# Mutating an antibody Fv against ribosomal protein uS17

The target is small ribosomal subunit protein uS17 from Halorhodospira halophila.

Target sequence: MSEEKNTRTVNGRVVSSKMDKTLTVLVERRVKHPLYGKFIRRSTKLHAHDEGNEGREGDWVSIQECRPLSKNKTWRLVKVLERAAS

Starting Fv, numbered sequentially along each chain: VH: EVQLVQSGAEVKKPGASVKVSCKASGYTLTKYVIHWVRQAPGQGLEWIGGINPKSGLTKYRQKFQGRVTMTADTSTSTVYMELSSLRSEDTAVYYCARDINHIDSKYLLSGFDVWGQGTLVTVSS VL: DVQVTQSPSSLSASVGDRVTITCRSSQSDDPLDGDDALSWYLHKPGKAPQLLIYEADDRASGVPDRFSGSGSGTDFTLTISSLQPEDFATYYCMQEDKGIYTFGQGTKVEIK

A model of the two together, with the target as the first chain:
Amino acid sequence: MSEEKNTRTVNGRVVSSKMDKTLTVLVERRVKHPLYGKFIRRSTKLHAHDEGNEGREGDWVSIQECRPLSKNKTWRLVKVLERAAS
Amino acid sequence: EVQLVQSGAEVKKPGASVKVSCKASGYTLTKYVIHWVRQAPGQGLEWIGGINPKSGLTKYRQKFQGRVTMTADTSTSTVYMELSSLRSEDTAVYYCARDINHIDSKYLLSGFDVWGQGTLVTVSS
Amino acid sequence: DVQVTQSPSSLSASVGDRVTITCRSSQSDDPLDGDDALSWYLHKPGKAPQLLIYEADDRASGVPDRFSGSGSGTDFTLTISSLQPEDFATYYCMQEDKGIYTFGQGTKVEIK
């Protein structure tokens, strides 16, 4: 049973905005690997709903977990935190 | 040419130890993690553990913890795997393999891109 | 330690066939916790294993484009679009999780 209180917000970089009302957001995390003795980056691509087509490639954005809007779109754009410089 | 060349076949009795070498050439040993993988007759591949040759850090699969030791000798560009208290079920071909990731990588990928030719270790009475 | 299960354990096919092998991992299916740290290998008797696919869907150097990987989270697929005589071998997936590397049990692809 999904619970509204467990929705999460993460930040990431928009790597594609080509689909209507959909952003592909690269979210990085740091994991500790015992053979490297340090935190190393891993990343995942998430699909976020962008109702107003506000996000652009290169933007730093905040996205929030939500009920699935489509088969592979379980996140939504909360806001653009920083616009791409170029 | 990047290569990993392993020591020759070994025949051991139960209770003994075996030490297999893996010499790297065509690249600098300390730039990549080395893994050890074995295949017993009629079985699949089994990861044993790995070593960071630069730092000496090791990680072993739990079932080998306490019986396996991995070491590196940077002066000879060689890593070693020693397995002690041998049993008949340790009979296998043992491979060393290089992690695809450079030790300084910012992102980790999954893969072993260079493999040694394999070393048959036979444990029999 | 995660468990990794391949399907099928073996299959028979002819040259030119499309072959699909699946790999299921017991790692977390949470997209923020799970990883696509999965690779595919080809292994023939008497030879060292050969990396085919790393990071779930990237072909290793020199690997023909008939090999492709897909999937994420807990379910991954290796596809051989048109099987060649040299492709009869045993195939393994491998999952990395928290510095532990786990191979699937293998899938033997045999000539029909």

All structures and binding effects here are computer predictions, not measurements.

## The CDR loops along the target's strands

Trial 1 makes VL D30Y and VL G99V, and the predicted effect is negative. In the starting design, VL Asp30 forms a salt bridge with target Arg8, while VL Gly99 grazes target His33 and Pro34. Tyrosine removes the charge and valine adds bulk. Either could hurt, but the variant has no reliable pose to check.

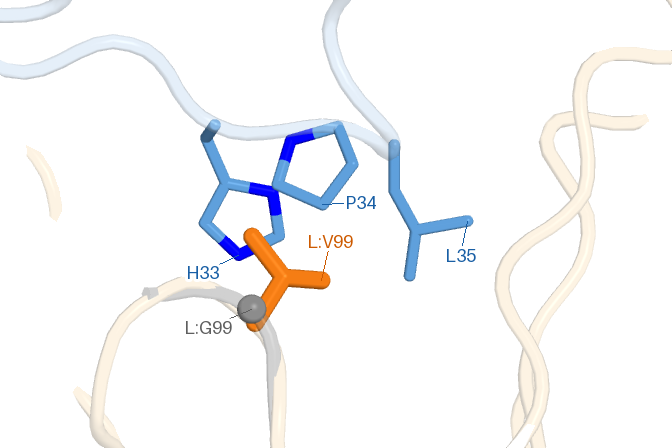
VL G99V laid onto the earlier pose near target His33, Pro34 and Leu35, with the old side chain gray, the new one orange and target residues blue. The close-ups each come from a single predicted structure, whose polar contacts are dashed; the description keeps to bonds found in a majority of the models.

Trial 2 combines VH G50W, I103L and K106I with VL E96K, for a strongly negative predicted effect. Originally, VH Gly50 just reaches target Leu35, VH Ile103 rests on target Tyr36, and VH Lys106 pairs its backbone with that of target Arg41. VL Glu96 has a salt bridge to target Arg42, so lysine there plausibly turns attraction into repulsion. The new complex is too uncertain to single out that mutation.

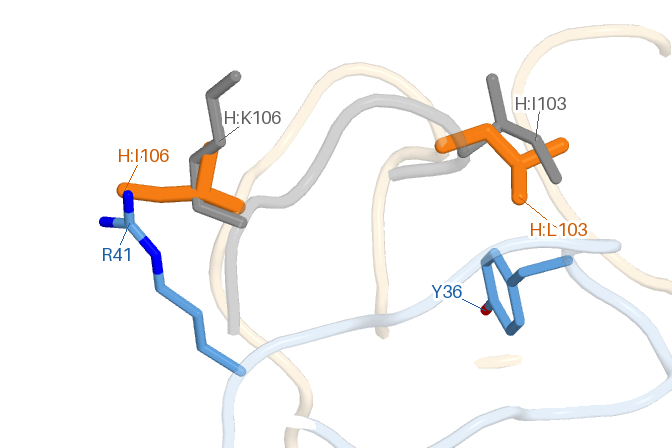
VH K106I and I103L overlaid on the earlier pose, with target Tyr36 and Arg41.

Trial 3 tries VH V33W, T58I and Y107F plus VL L32F. Again the predicted effect is strongly negative. VH Val33 sits against target Leu35 and Tyr36, VH Thr58 skims that leucine, and VL Leu32 lies against target Arg8 and Trp75. VH Tyr107 hydrogen-bonds to target Glu28, which a phenylalanine side chain cannot do. Crowding by the added rings is another possible cause, though no dependable pose emerges.

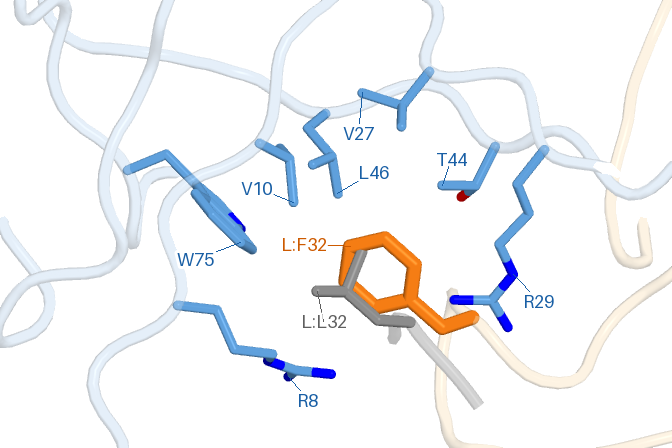
VL L32F among target Arg8, Val10, Val27, Arg29, Thr44, Leu46 and Trp75.

## CDR-H3, CDR-L1 and the strand from target Arg41 to Lys45

Trial 4 pairs VH L108G with VL G34N, and the predicted effect is positive. VH Leu108 was nestled among target His33, Tyr36, Ile40 and Arg42. Glycine gives up that packing, keeps the backbone pairing with target Arg41 and adds a backbone hydrogen bond to target Arg42. VL Asn34 retains the backbone bond that glycine made to target Arg29.

Elsewhere, VH Asn101 gains a hydrogen bond to target Tyr36, and VL Asp36 now pairs with the backbone of target Ser43 and bonds to target Thr44. Removing the leucine may let the loops settle along this strand, although the mutations are not tested separately. Both carry forward as the running best.

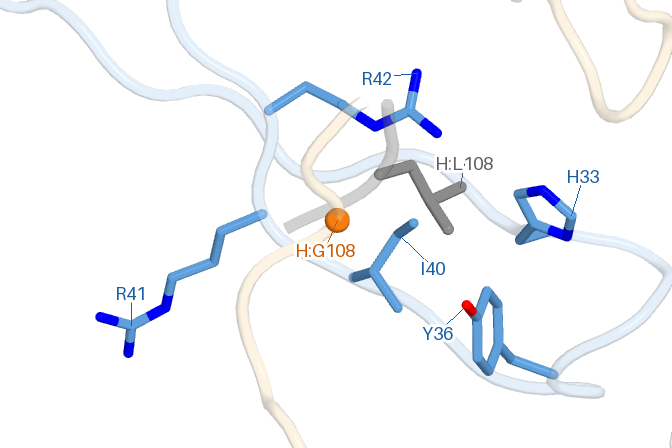
VH L108G beside target His33, Tyr36, Ile40, Arg41 and Arg42.

In trial 5, VH Y107Q has an essentially neutral predicted effect. The tyrosine leans on target Arg41, whereas glutamine only brushes target Glu28 and Arg41. The bond from VH Asn101 to target Tyr36 also disappears. The ring seems dispensable in this setting, but the running best keeps it.

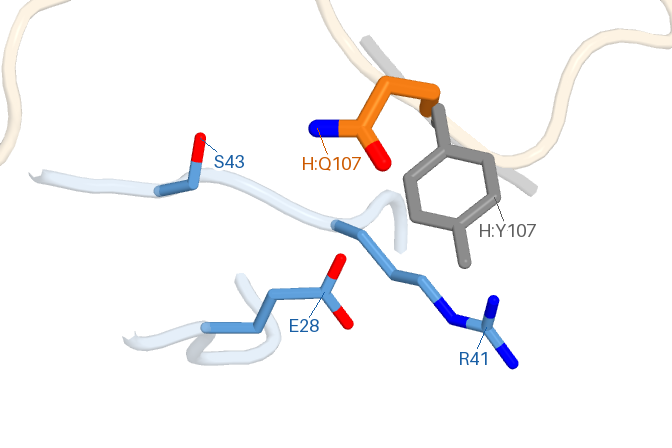
VH Y107Q with target Glu28, Arg41 and Ser43.

Trial 6 introduces VL D36H and A37T, with a negative predicted effect. Histidine still touches target Thr44, but loses the aspartate's hydrogen bonds to that residue and to the backbones of target Ser43 and Lys45. VL Thr37 contacts target Arg42 as alanine did, while VL Asp35 stops packing there. The lost hydrogen bonds look like the likelier cause.

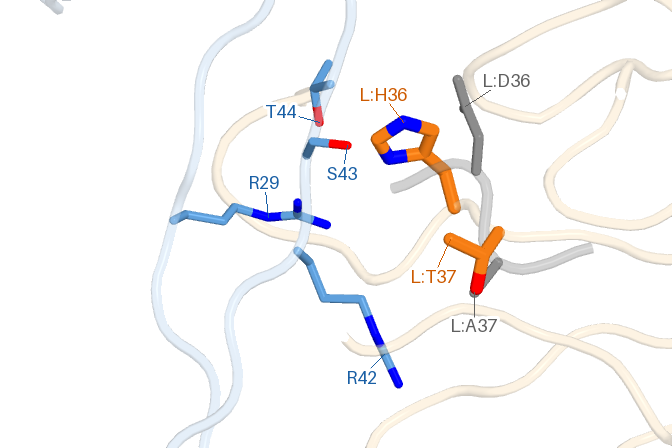
VL D36H and A37T near target Arg29, Arg42, Ser43 and Thr44, with the old binder laid onto the new pose.

For trial 7, VH G108T with VL D36P, the predicted effect is large and negative. Both original residues pair with the target's backbone, VH Gly108 at Arg41 and VL Asp36 at Ser43. Proline has no amide hydrogen to donate, and threonine allows fewer backbone shapes than glycine. Either might disrupt the pairing, but the variant cannot be placed with confidence.

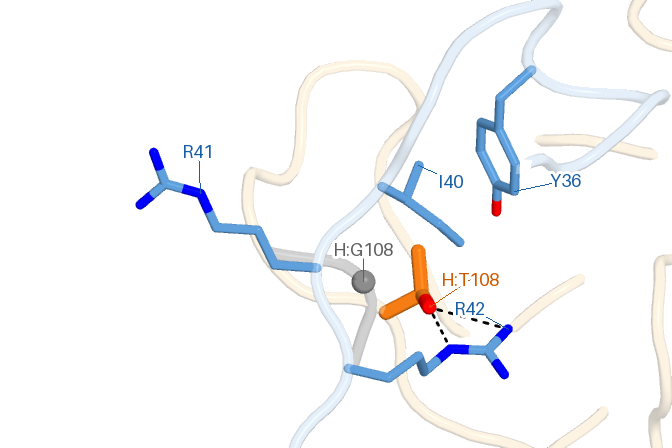
VH G108T next to target Tyr36, Ile40, Arg41 and Arg42.

Trial 8 tests VH K106D alone, and the predicted effect is positive. The lysine lay against target Arg41, bringing like charges together. Aspartate gives up that side-chain contact and preserves the backbone pairing, while the backbone of VH Asp104 gains a hydrogen bond to target Lys38. Relief of repulsion on this basic surface is the natural inference. The mutation joins the running best.

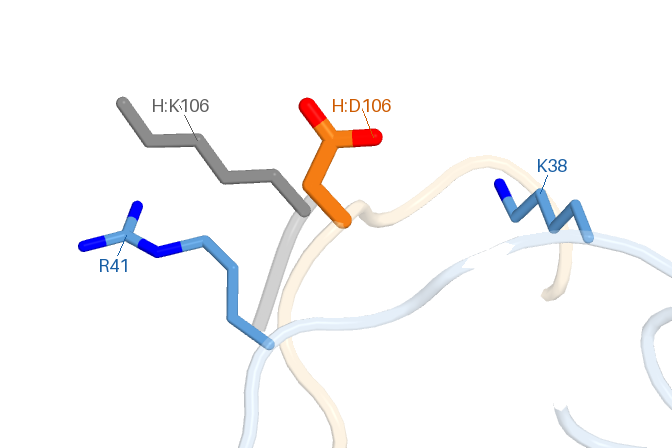
VH K106D with target Lys38 and Arg41.

## The target's Leu35 loop and neighbouring strands

Trial 9 brings VH V33I, N52S and N101G together with VL D58E. The predicted effect comes out positive. VH Ile33 covers target Leu35 and Tyr36 as valine did, with a slightly larger hydrophobic side chain. VH Ser52 loses the asparagine's hydrogen bond to the backbone of target Leu35, and VH Gly101 gives up bonding and packing with target Tyr36. VL residue 58 has no consistent target contact in either form.

VH Tyr107 also switches its hydrogen bond from target Arg41 to Ser43, and VH Asp99 loses its bond to target Tyr36. A better hydrophobic fit might contribute, but the contacts do not really explain the gain. All four mutations enter the running best.

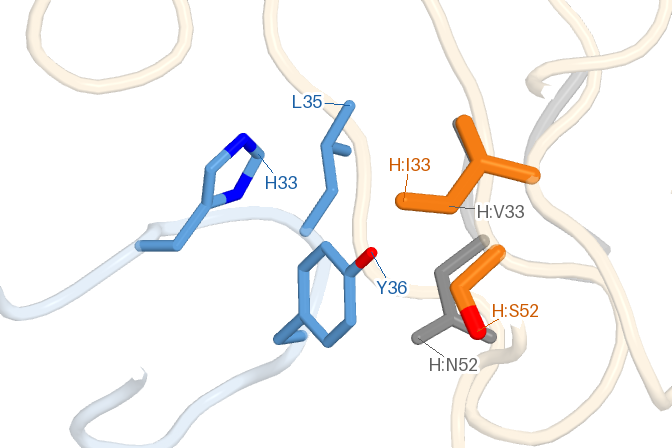
VH V33I and N52S beside target His33, Leu35 and Tyr36.

Trial 10 is VL D36N, whose predicted effect is about neutral. Asparagine keeps the backbone pairing with target Ser43 but drops the contacts with target Thr44 and Lys45. Meanwhile, VH Tyr107 gains a bond to the backbone of target Ser43, and VH Asp104 loses its bond to target Lys38. Set beside the histidine variant, this suggests that backbone pairing matters more here than charge. The running best retains aspartate.

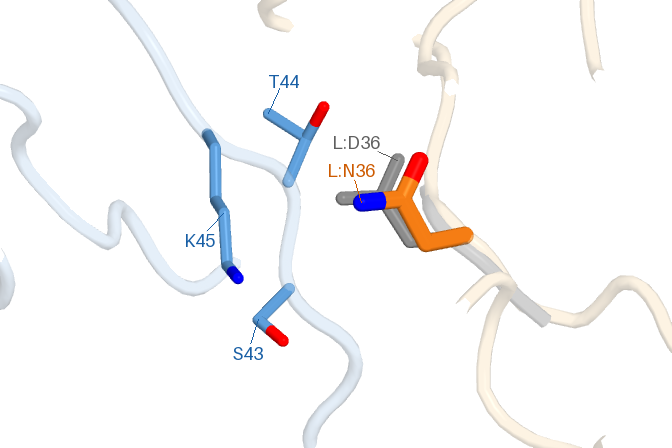
VL D36N along target Ser43, Thr44 and Lys45.

Trial 11 makes VH S52I and T58I with VL D36P and D57T, giving a strongly negative predicted effect. VH Ser52 and Thr58 have only glancing contact with target Leu35, whereas VL Asp36 bonds along the strand and VL Asp57 forms a salt bridge with target Lys45. The VL mutations therefore appear to put more at risk, but there is no trustworthy pose to confirm it.

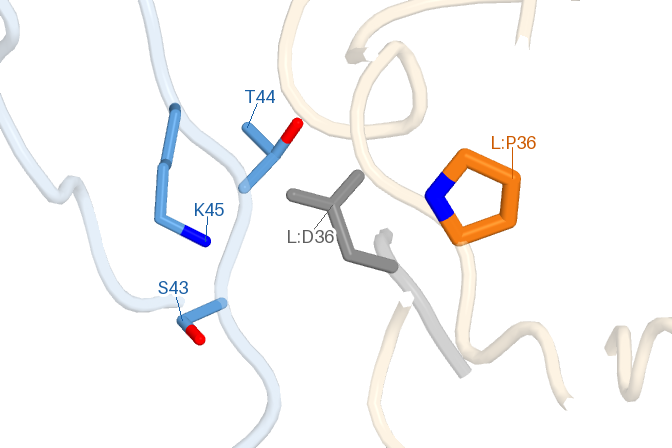
VL D36P superimposed on the earlier pose, with target Ser43, Thr44 and Lys45.

With VH I33Y and S52Y plus VL D33S and G99Q, trial 12 also has a strongly negative predicted effect. VH Ile33, VH Ser52 and VL Gly99 all border the target's His33 to Tyr36 segment, and each is replaced by something larger. VL Asp33 binds target Arg29 through its backbone, which serine could in principle do too. Overcrowding is a reasonable guess, though the new arrangement is unresolved.

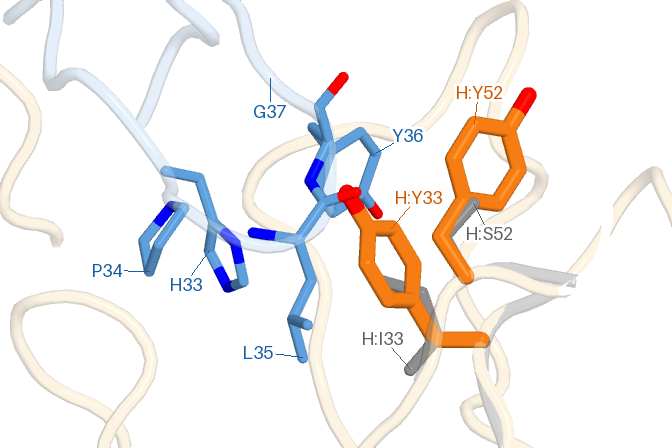
VH I33Y and S52Y laid onto the earlier pose beside target His33 through Gly37.

## CDR-H3 and CDR-L1 against the target's basic residues

Trial 13 combines VH Y107T with VL D30Y, N34G and D36K. Its predicted effect is negative by a wide margin. VH Thr107 still touches target Arg41 but lets go of Ser43. VL Tyr30 loses the salt bridge to target Arg8, and VL Gly34 loses only faint contacts. VL Lys36 merely rests on target Ser43, without the aspartate's hydrogen bonds.

VL Leu32 also comes away from target Arg8 and Val10, and VL Asp33 loses its bond to target Arg29. A less acidic CDR-L1 probably suits this basic surface poorly.

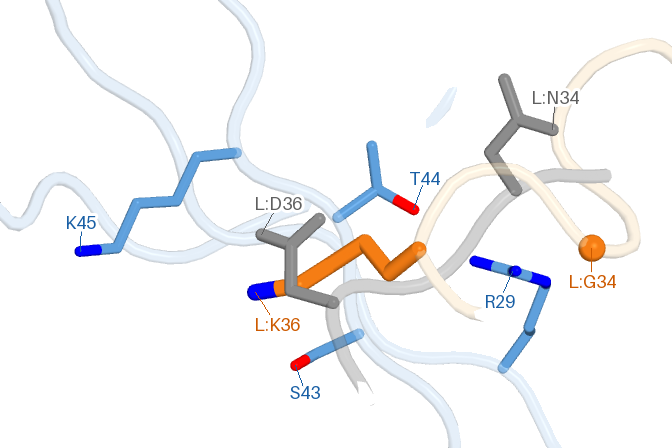
VL D36K and N34G with target Arg29, Ser43, Thr44 and Lys45.

Trial 14 restores starting residues through VH D106K and G108L, and the predicted effect is negative. Leucine again fits among target His33, Tyr36, Ile40 and Arg42, and both positions keep their backbone bonds. Some contacts appear, including a bond from VH Tyr107 to target Glu28. However, that tyrosine loses its bond to target Ser43, and VH Asp104 and Ser105 lose theirs to target Lys38. Extra packing apparently does not offset the returning positive charge and the altered loop contacts.

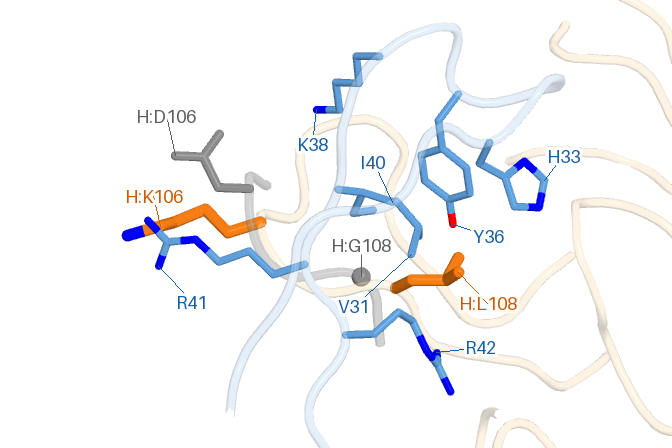
VH G108L and D106K near target His33, Tyr36, Lys38, Ile40, Arg41 and Arg42.

In trial 15, VH I103Y accompanies VL D30E, D33Q and G99N, with a strongly negative predicted effect. VH Tyr103 keeps the isoleucine's contacts and adds packing against target Lys38, while VL Asn99 makes firmer contact with target Pro34. But VL Glu30 loses the salt bridge to target Arg8, VL Gln33 loses the backbone bond to target Arg29, and VH Asp104 and Ser105 release target Lys38. Since glutamate keeps the charge, geometry may also matter at VL position 30, though the other mutations could be displacing it.

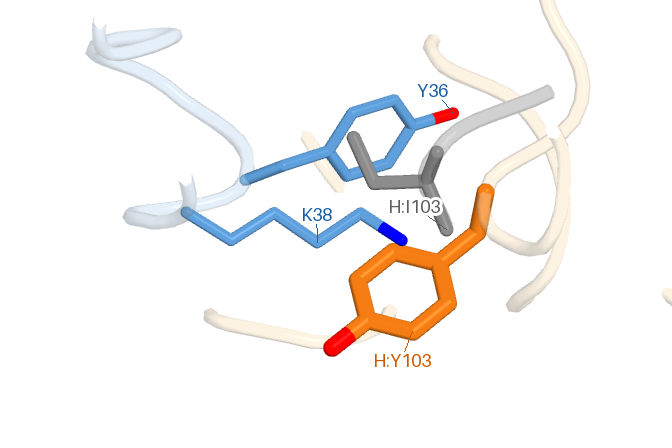
VH I103Y with target Tyr36 and Lys38, the old binder overlaid on the new pose.

Trial 16 makes VH Y107P and VL D35T. Here the predicted effect is negative. Proline contacts target Tyr36, Lys38 and Ile40 in place of the tyrosine's partners, Arg41 and Ser43. New backbone bonds form to target Tyr36 and Arg29, but VH Asp106 loses its pairing with target Arg41, and VH Asp104 and Ser105 lose their bonds to target Lys38. VL Thr35 stays against target Arg42 without the aspartate's salt bridge to Arg29. Either the shifted CDR-H3 or the missing charge could be responsible.

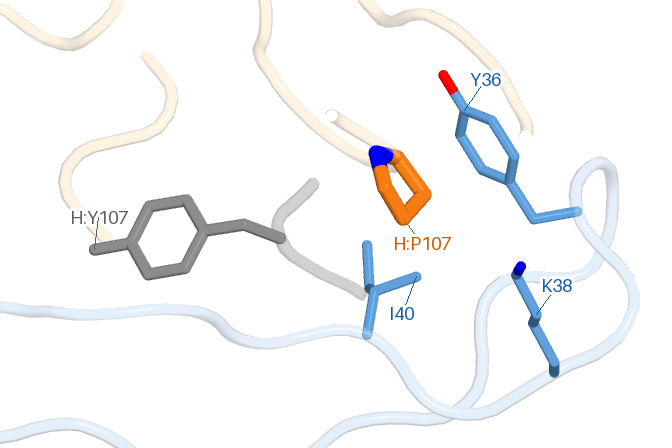
VH Y107P beside target Tyr36, Lys38 and Ile40, with the old binder laid onto the new pose.

## The whole interface

The overall best is the design from trial 9, carrying VH V33I, N52S, N101G, K106D and L108G with VL G34N and D58E. Relative to the start, the predicted effect is strongly positive, and the interface is modelled with moderate confidence.

Final Fv: VH: EVQLVQSGAEVKKPGASVKVSCKASGYTLTKYIIHWVRQAPGQGLEWIGGISPKSGLTKYRQKFQGRVTMTADTSTSTVYMELSSLRSEDTAVYYCARDIGHIDSDYGLSGFDVWGQGTLVTVSS VL: DVQVTQSPSSLSASVGDRVTITCRSSQSDDPLDNDDALSWYLHKPGKAPQLLIYEADERASGVPDRFSGSGSGTDFTLTISSLQPEDFATYYCMQEDKGIYTFGQGTKVEIK

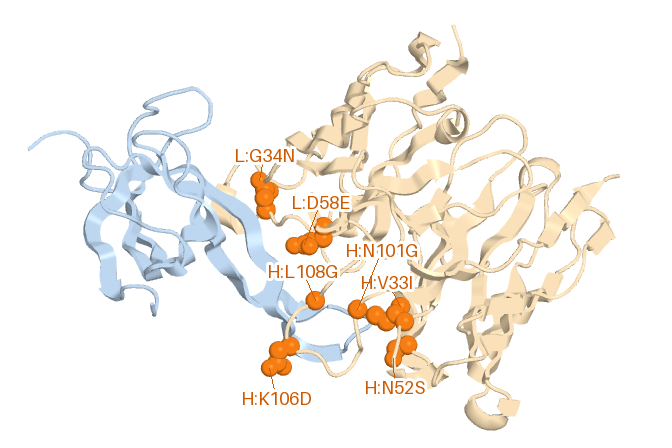
The whole final complex, with the target pale blue, the binder pale orange and side chains that differ from the start as orange spheres.

The predictions favor backbone pairing along the target's Arg41 to Lys45 strand. That means aspartate over lysine at VH 106, aspartate or asparagine at VL 36, and probably glycine at VH 108, which is never mutated alone. VH 107 holds tyrosine, though glutamine does about as well where tested.

They also favor acidic side chains facing the target's basic ones: VL Asp30 at Arg8, VL Asp35 at Arg29, VL Asp57 at Lys45 and VL Glu96 at Arg42. Medium-sized aliphatic residues appear to suit the hydrophobic patches, with VH Ile33 on target Leu35 and Tyr36, VH Ile103 on target Tyr36, and VL Leu32 on target Val10 and Trp75.

The changes to avoid, inferred mostly from combined mutations, are lysine at VH 106, VL 36 or VL 96, proline at VL 36 or VH 107, large aromatics at VH 33, and loss of the salt bridges.